# Shaping a minibinder against a ribosomal protein acetyltransferase

A tryptophan on a β-strand was the landmark of this site, with an isoleucine, a leucine and a tyrosine close by. It belonged to the target, the [ribosomal protein bS18]-alanine N-acetyltransferase from Clostridia.

Target sequence: MMIRPMQESDLSTILEIEHACFPAPWAPQSFVSELRDNEYARYFCLEHEGNIIGYMGLWFILEEGHITNVAIAPGYQGMGGGEFLMRSVIDLMVKEGMERMTLEVRASNVSAQRLYERLGFATAGVRKGYYSDNREDALIMWLDIGKE

Starting binder: MEPSEKEYIDYLEELLELIIEAGKEVIKAAKSPDNKKKYKKEKKKFLRYVIKFELTLEKGHPGLRSNI

The predicted pose of the binder on its target:
Amino acid sequence: MMIRPMQESDLSTILEIEHACFPAPWAPQSFVSELRDNEYARYFCLEHEGNIIGYMGLWFILEEGHITNVAIAPGYQGMGGGEFLMRSVIDLMVKEGMERMTLEVRASNVSAQRLYERLGFATAGVRKGYYSDNREDALIMWLDIGKE
Amino acid sequence: MEPSEKEYIDYLEELLELIIEAGKEVIKAAKSPDNKKKYKKEKKKFLRYVIKFELTLEKGHPGLRSNI
Repeated sequence: MMIRPMQESDLSTILEIEHACFPAPWAPQSFVSELRDNEYARYFCLEHEGNIIGYMGLWFILEEGHITNVAIAPGYQGMGGGEFLMRSVIDLMVKEGMERMTLEVRASNVSAQRLYERLGFATAGVRKGYYSDNREDALIMWLDIGKE
Repeated sequence: MEPSEKEYIDYLEELLELIIEAGKEVIKAAKSPDNKKKYKKEKKKFLRYVIKFELTLEKGHPGLRSNI
């Protein structure tokens, strides 16, 4: 497994994963907008045996990473790919000067929370009613990059 | 208004409050001559919220979408 920057030429495969992973998938233009027009965006592909099997996106804002997307193709879930993808992106962003990273996660999504905790994220707050579909609360989690 | 529009507006209002609070901390740090590191830190925090607000206006609210 390895990671690399996402390119516009990847989007047909990315959209296949997107549609398989999310009931309300992004339109192609949303990914194009992030890659072409958002100077803060950093998007990555996870490759396994020459195939794109997942992707991750974040907004890198003045030494902070704000995660937007993480997806693993359903046929490749349970192989540790999500943890590898996120750990690899974190390591790469630290080399770019990232000092901390944050995400929001559904309070009900315990498995994702446990993964984020293994990566070093800790719950720092709650944003009530954050998710518009069911008004579920979000946990706000932070990863602080140790300088030592 | 639609629930998604309400959540979007509520999030923008929250960011505005965070911008105001961070601005107050910048001013407080600026008044202390011994605190150049704190001033720089608080100024970055203020700027991050401003950038996040602008991105939210353009792109919508960024909430992590995850399926792993």

The 68-residue binder laid its second helix across the target's Y40, W59, I61 and L62, while its C-terminal strand paired with the backbone of the target's T68, V70 and I72. All structures and binding changes came from a computational model of the interface, and none was measured. Each mutant was made from, and compared with, the best design so far, called the parent.

## 1. L55Y

L55Y was predicted to impair binding severely. The leucine, on the binder's second helix, had rested against the target's Y40 and W59. With tyrosine, no reliable complex could be modelled, so a poor fit for the larger, rigid ring was only an inference.

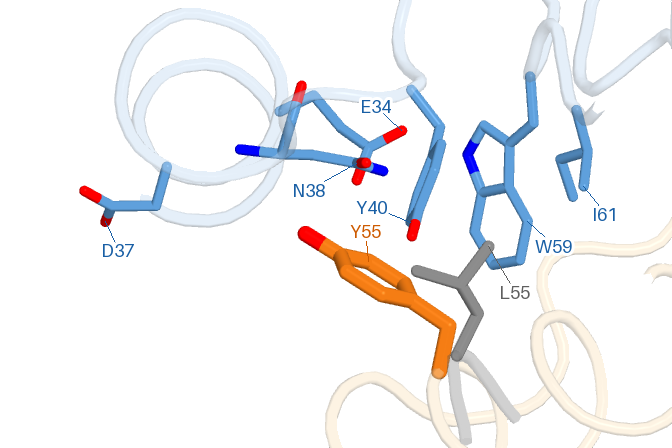
L55Y beside target Y40, W59 and I61, with the old side chain gray, the new one orange and target residues blue. These views use one predicted model apiece and draw its polar contacts as dashes; the description keeps to bonds found in a majority of the models.

## 2. K59E

With K59E, predicted affinity fell. Further along the same helix, the lysine had hydrogen-bonded to the target's S33 and formed a salt bridge with its E34. Glutamate kept a bond to S33 but placed a negative charge beside E34, probably turning attraction into repulsion.

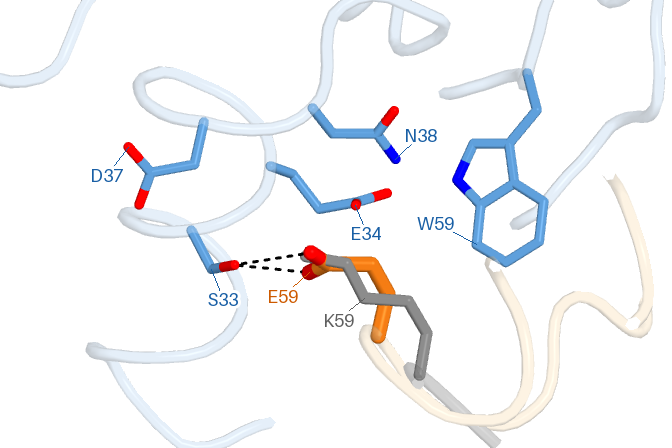
K59E with target S33, E34, D37, N38 and W59.

## 3. E14Y/K59F

E14Y/K59F improved predicted binding and became the parent. On the binder's first helix, position 14 traded a salt bridge with the target's R127 for packing against it. Phenylalanine at 59 gave up the lysine's polar bonds and lay against the target's S33, D37 and N38. Broad ring contacts may have outweighed the charge pairs, but neither substitution could be credited alone.

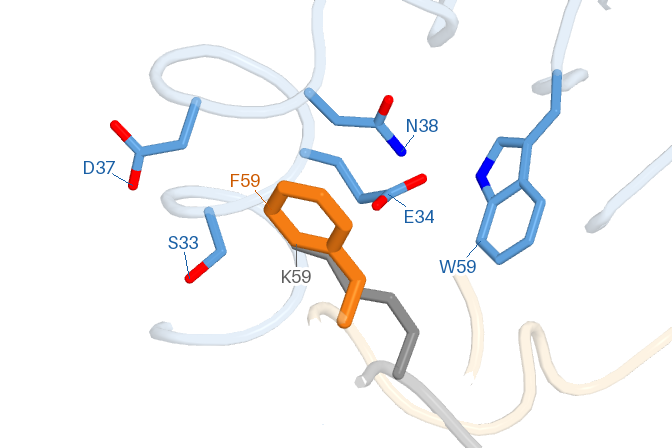
K59F with target S33, D37 and N38.

## 4. R48A

R48A was expected to help, and it was carried forward. The arginine, midway along the second helix, had formed salt bridges with the target's E63 and E64 and lain against its I61 and L62. Alanine only grazed this surface, while the binder's E17 gained a salt bridge with the target's R127. A small, helix-favoring residue may have let the binder settle more comfortably.

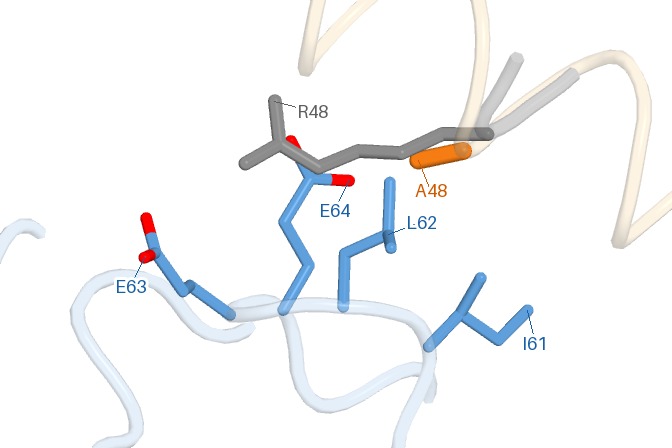
R48A with target I61, L62, E63 and E64.

## 5. L64A

L64A was superior by the score and became the next parent. In the loop before the binder's strand, leucine had touched the target's I67 and E104. Alanine met the target's L103 and E104, adding a hydrogen bond from its backbone to E104. Less bulk plausibly allowed the main chain to approach more closely.

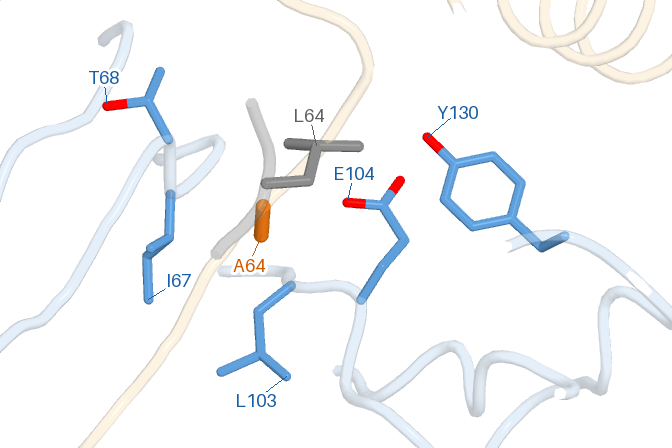
L64A with target I67, L103 and E104.

## 6. R65L

Predicted binding was reduced by R65L. On the binder's strand, arginine had formed a salt bridge with the target's E18 and lain against its F22 and W26. Leucine preserved the backbone pairing and the F22 contact but lost E18 and W26. An acid beside aromatic rings seemed to suit arginine, whose flat, charged tip can engage both.

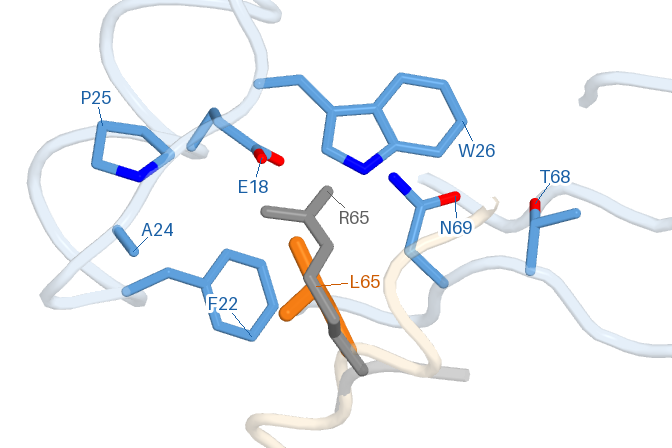
R65L with target E18, F22, W26 and N69.

## 7. S66T

S66T left predicted binding essentially unchanged, so serine stayed. Either residue at this strand position hydrogen-bonded to the target's Y116, and threonine's extra methyl group brought no evident benefit.

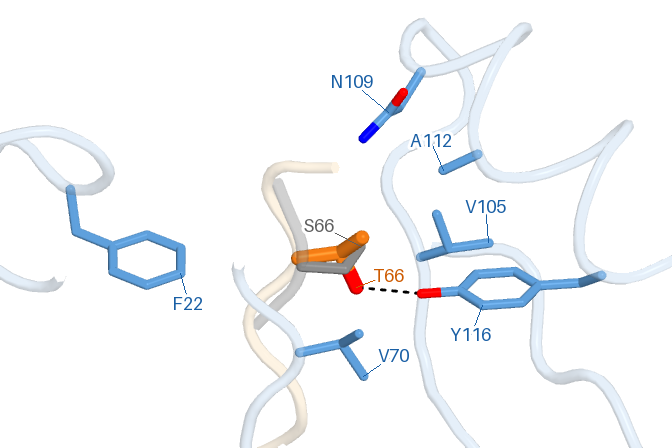
S66T with target V70, N109 and Y116.

## 8. Y14E/K44R/N67K

Predicted affinity rose with Y14E/K44R/N67K, and all three were carried forward. The restored glutamate at 14 still touched the target's R127. Arginine at 44, on the second helix, kept the salt bridge to the target's E63 and leaned on its L62. Lysine at 67 retained the strand pairing but lost hydrogen bonds to the target's C21 and Q77.

Elsewhere, the binder's L18 reached the target's R127, and its K41 gained a salt bridge with the target's D144. The benefit may have come from these indirect adjustments and could not be assigned to one substitution.

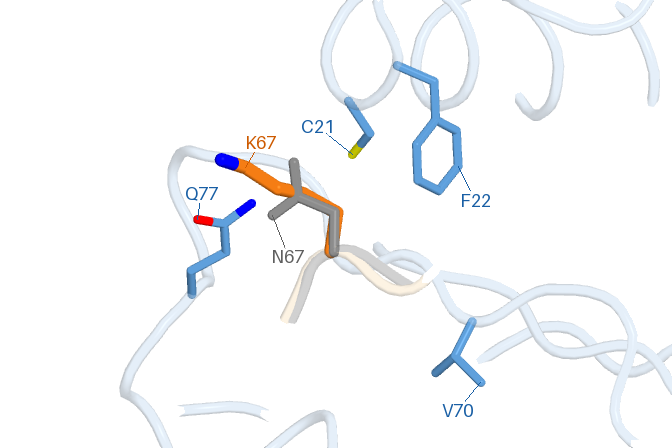
N67K with target C21, F22, V70 and Q77.

## 9. R44F

R44F was expected neither to help nor to hurt, and arginine was retained. Phenylalanine rested against the target's E63 in place of the salt bridge and the contact with its L62. That charge pair therefore appeared replaceable.

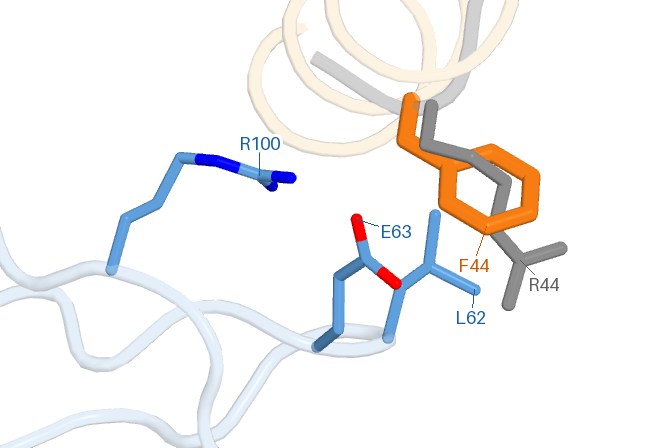
R44F with target L62, E63 and R100.

## 10. L18K

Predicted affinity fell sharply with L18K. The leucine, on the first helix, had nestled against the target's R127 and I140. Lysine left them for a salt bridge with the target's E104, and the binder's K45 lost touch with the target's W142. The new charge pair was apparently a poor exchange for nonpolar packing.

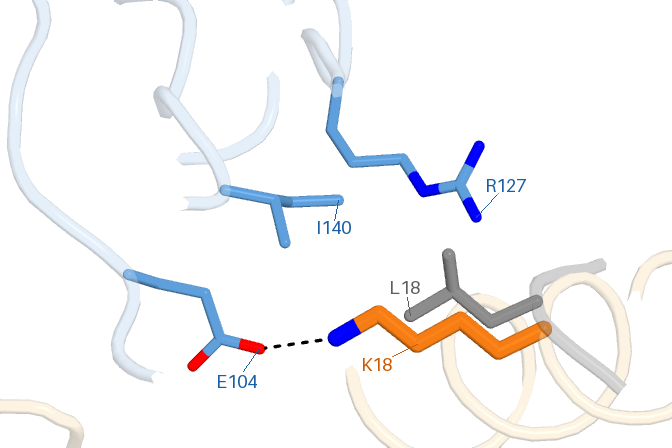
L18K with target E104, R127 and I140.

## 11. L55W

L55W was far inferior by the score. Leucine had fitted against the target's Y40, W59 and I61. Tryptophan lost I61 and hydrogen-bonded to the target's N38, while the binder's A64 lost its backbone bonds to the target's T68 and Y131. Together with L55Y, this suggested that a large ring here disturbed the wider interface.

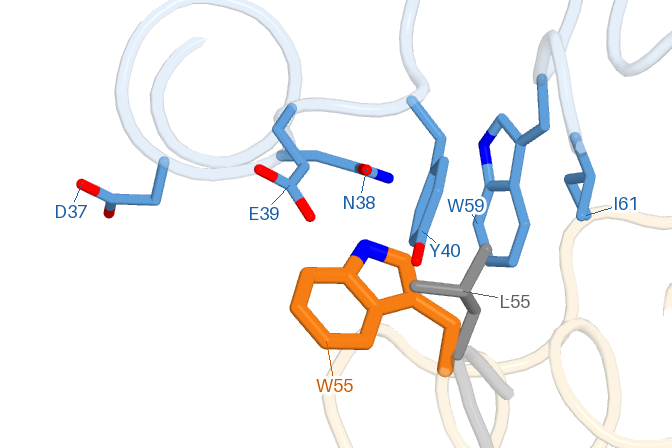
L55W with target N38, Y40, W59 and I61.

## 12. Y49N

Y49N was predicted to impair binding. The tyrosine had extended from the second helix onto the target's H66 and W142, whereas asparagine made no lasting contact. The binder's K41 also lost its salt bridge with the target's D144. A short amide probably could not replace a ring against these aromatic side chains.

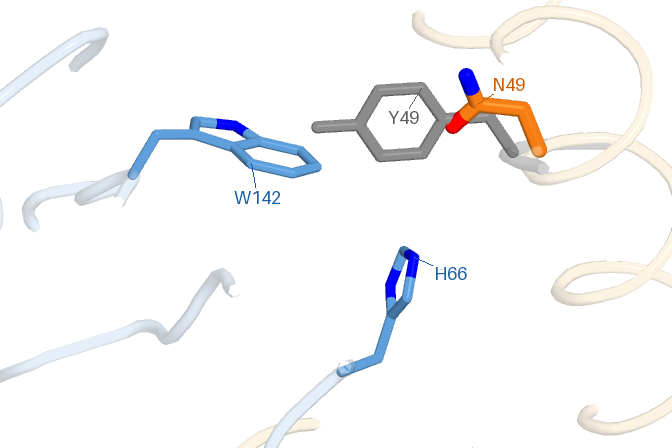
Y49N with target H66 and W142.

## 13. L55V/F59E/R65I

L55V/F59E/R65I greatly reduced predicted binding. Valine at 55 no longer reached the target's I61, and glutamate at 59 scarcely met its D37 and N38. Isoleucine at 65 lost the arginine's whole network, including the backbone pairing, and lay against the target's Y130 and Y131 as the binder shifted position. The result agreed with K59E and R65L, although the loss could not be apportioned.

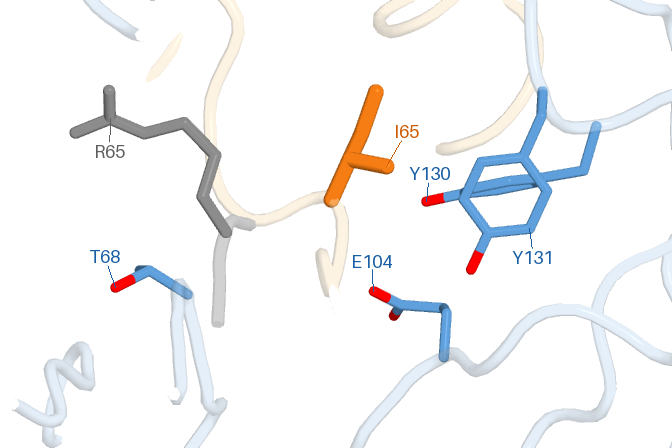
R65I, with the old binder laid onto the new pose, beside target T68, E104, Y130 and Y131.

## 14. L15N

L15N was expected to hurt. This first-helix leucine had only brushed the target's R127, and asparagine made no stable contact, which explained little. Since distant hydrogen bonds to the target's N69 and N109 also disappeared, the leucine may have supported the binder's own fold.

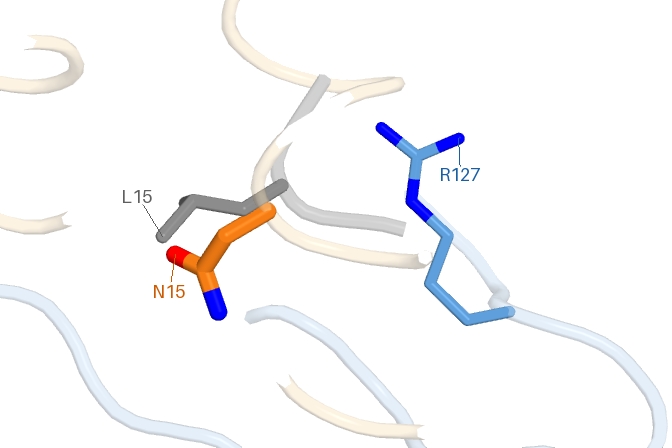
L15N with target R127.

## 15. A48M/H61F

A48M/H61F was predicted to impair binding greatly. Methionine spread from the alanine's contact with the target's I61 onto its L62 and E64. In the binder's loop, phenylalanine replaced the histidine's hydrogen bond to the target's Y130 with packing. Crowding at 48 would fit the R48A result, but the lost bond could equally have been responsible.

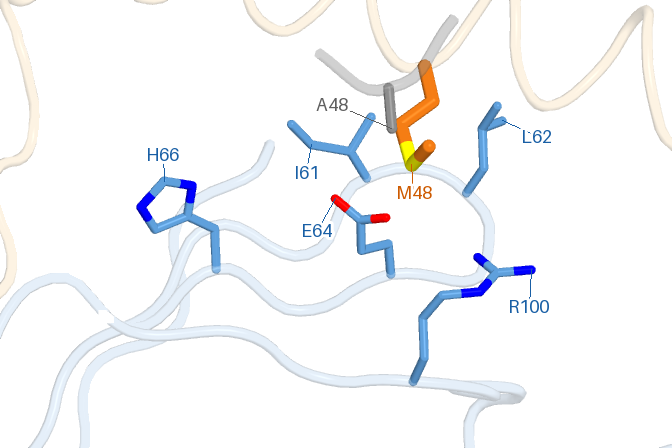
A48M with target I61, L62 and E64.

## 16. K45H

With K45H, predicted binding was about the same, and lysine stayed. On the second helix, histidine kept the contact with the target's W142 and exchanged packing on its R100 for a hydrogen bond to its E64, seemingly an even trade.

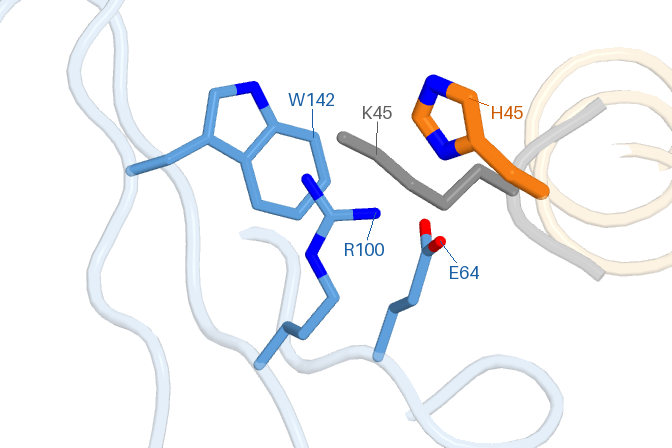
K45H with target E64, R100 and W142.

## 17. K52L/A64F/K67A

K52L/A64F/K67A was inferior by the score. Leucine at 52, on the second helix, still touched the target's W59 and I61 but lost the hydrogen bond to its H66. Phenylalanine at 64 touched more of the target, including I67, V70 and L103, yet lost the backbone bonds to its T68 and Y131. Alanine at 67 preserved the strand pairing. Lost hydrogen bonds may have outweighed the added packing, though no substitution was isolated.

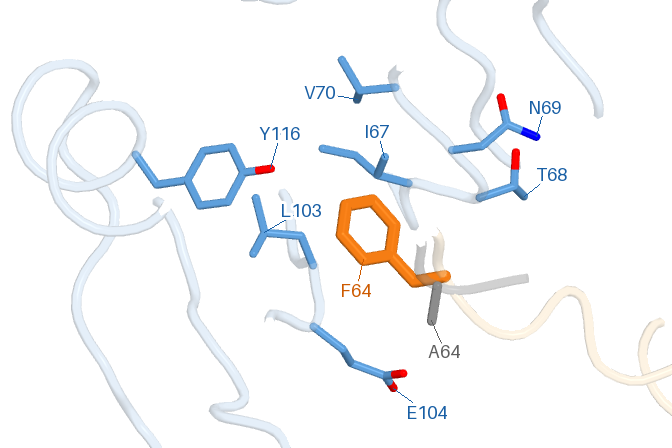
A64F with target I67, T68, V70, L103 and E104.

## What the target wanted from a binder

The best design was mutant 8, which differed from the start by K44R/R48A/K59F/L64A/N67K. Its predicted binding was far better, and its interface was modelled with confidence.

Final binder: MEPSEKEYIDYLEELLELIIEAGKEVIKAAKSPDNKKKYKKEKRKFLAYVIKFELTLEFGHPGARSKI

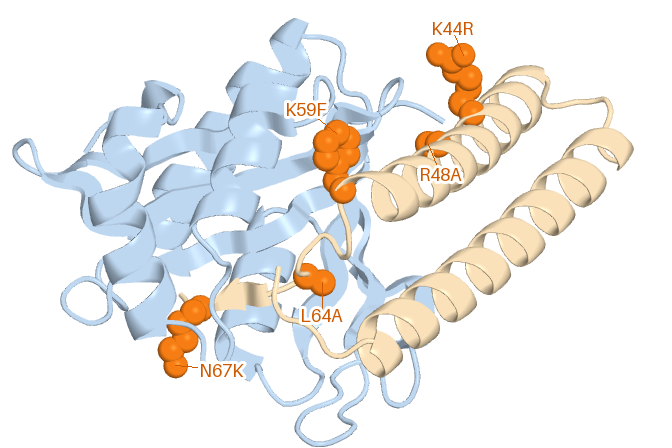
The final complex, with the target pale blue, the binder pale orange and side chains differing from the start as orange spheres.

On the binder's helices, the predictions favored leucine at 55 against the target's Y40, W59 and I61, a ring at 49 against its H66 and W142, and leucine at 18 against its R127 and I140. They also favored leucine at 15 and alanine at 48. Phenylalanine at 59 was supported only in combination, while positions 44 and 45 tolerated the alternatives tried.

In the binder's loop and strand, the predictions favored a small residue at 64, intact backbone pairing, and arginine at 65 facing the target's E18, F22 and W26. Serine or threonine served at 66.

They disfavored large rings at 55, an acid at 59, lysine at 18, asparagine at 15 or 49, and loss of the arginine at 65. Bulk at 48 or 64 also looked unfavorable. Overall, the predictions favored side chains that fitted their space, even at the cost of a salt bridge.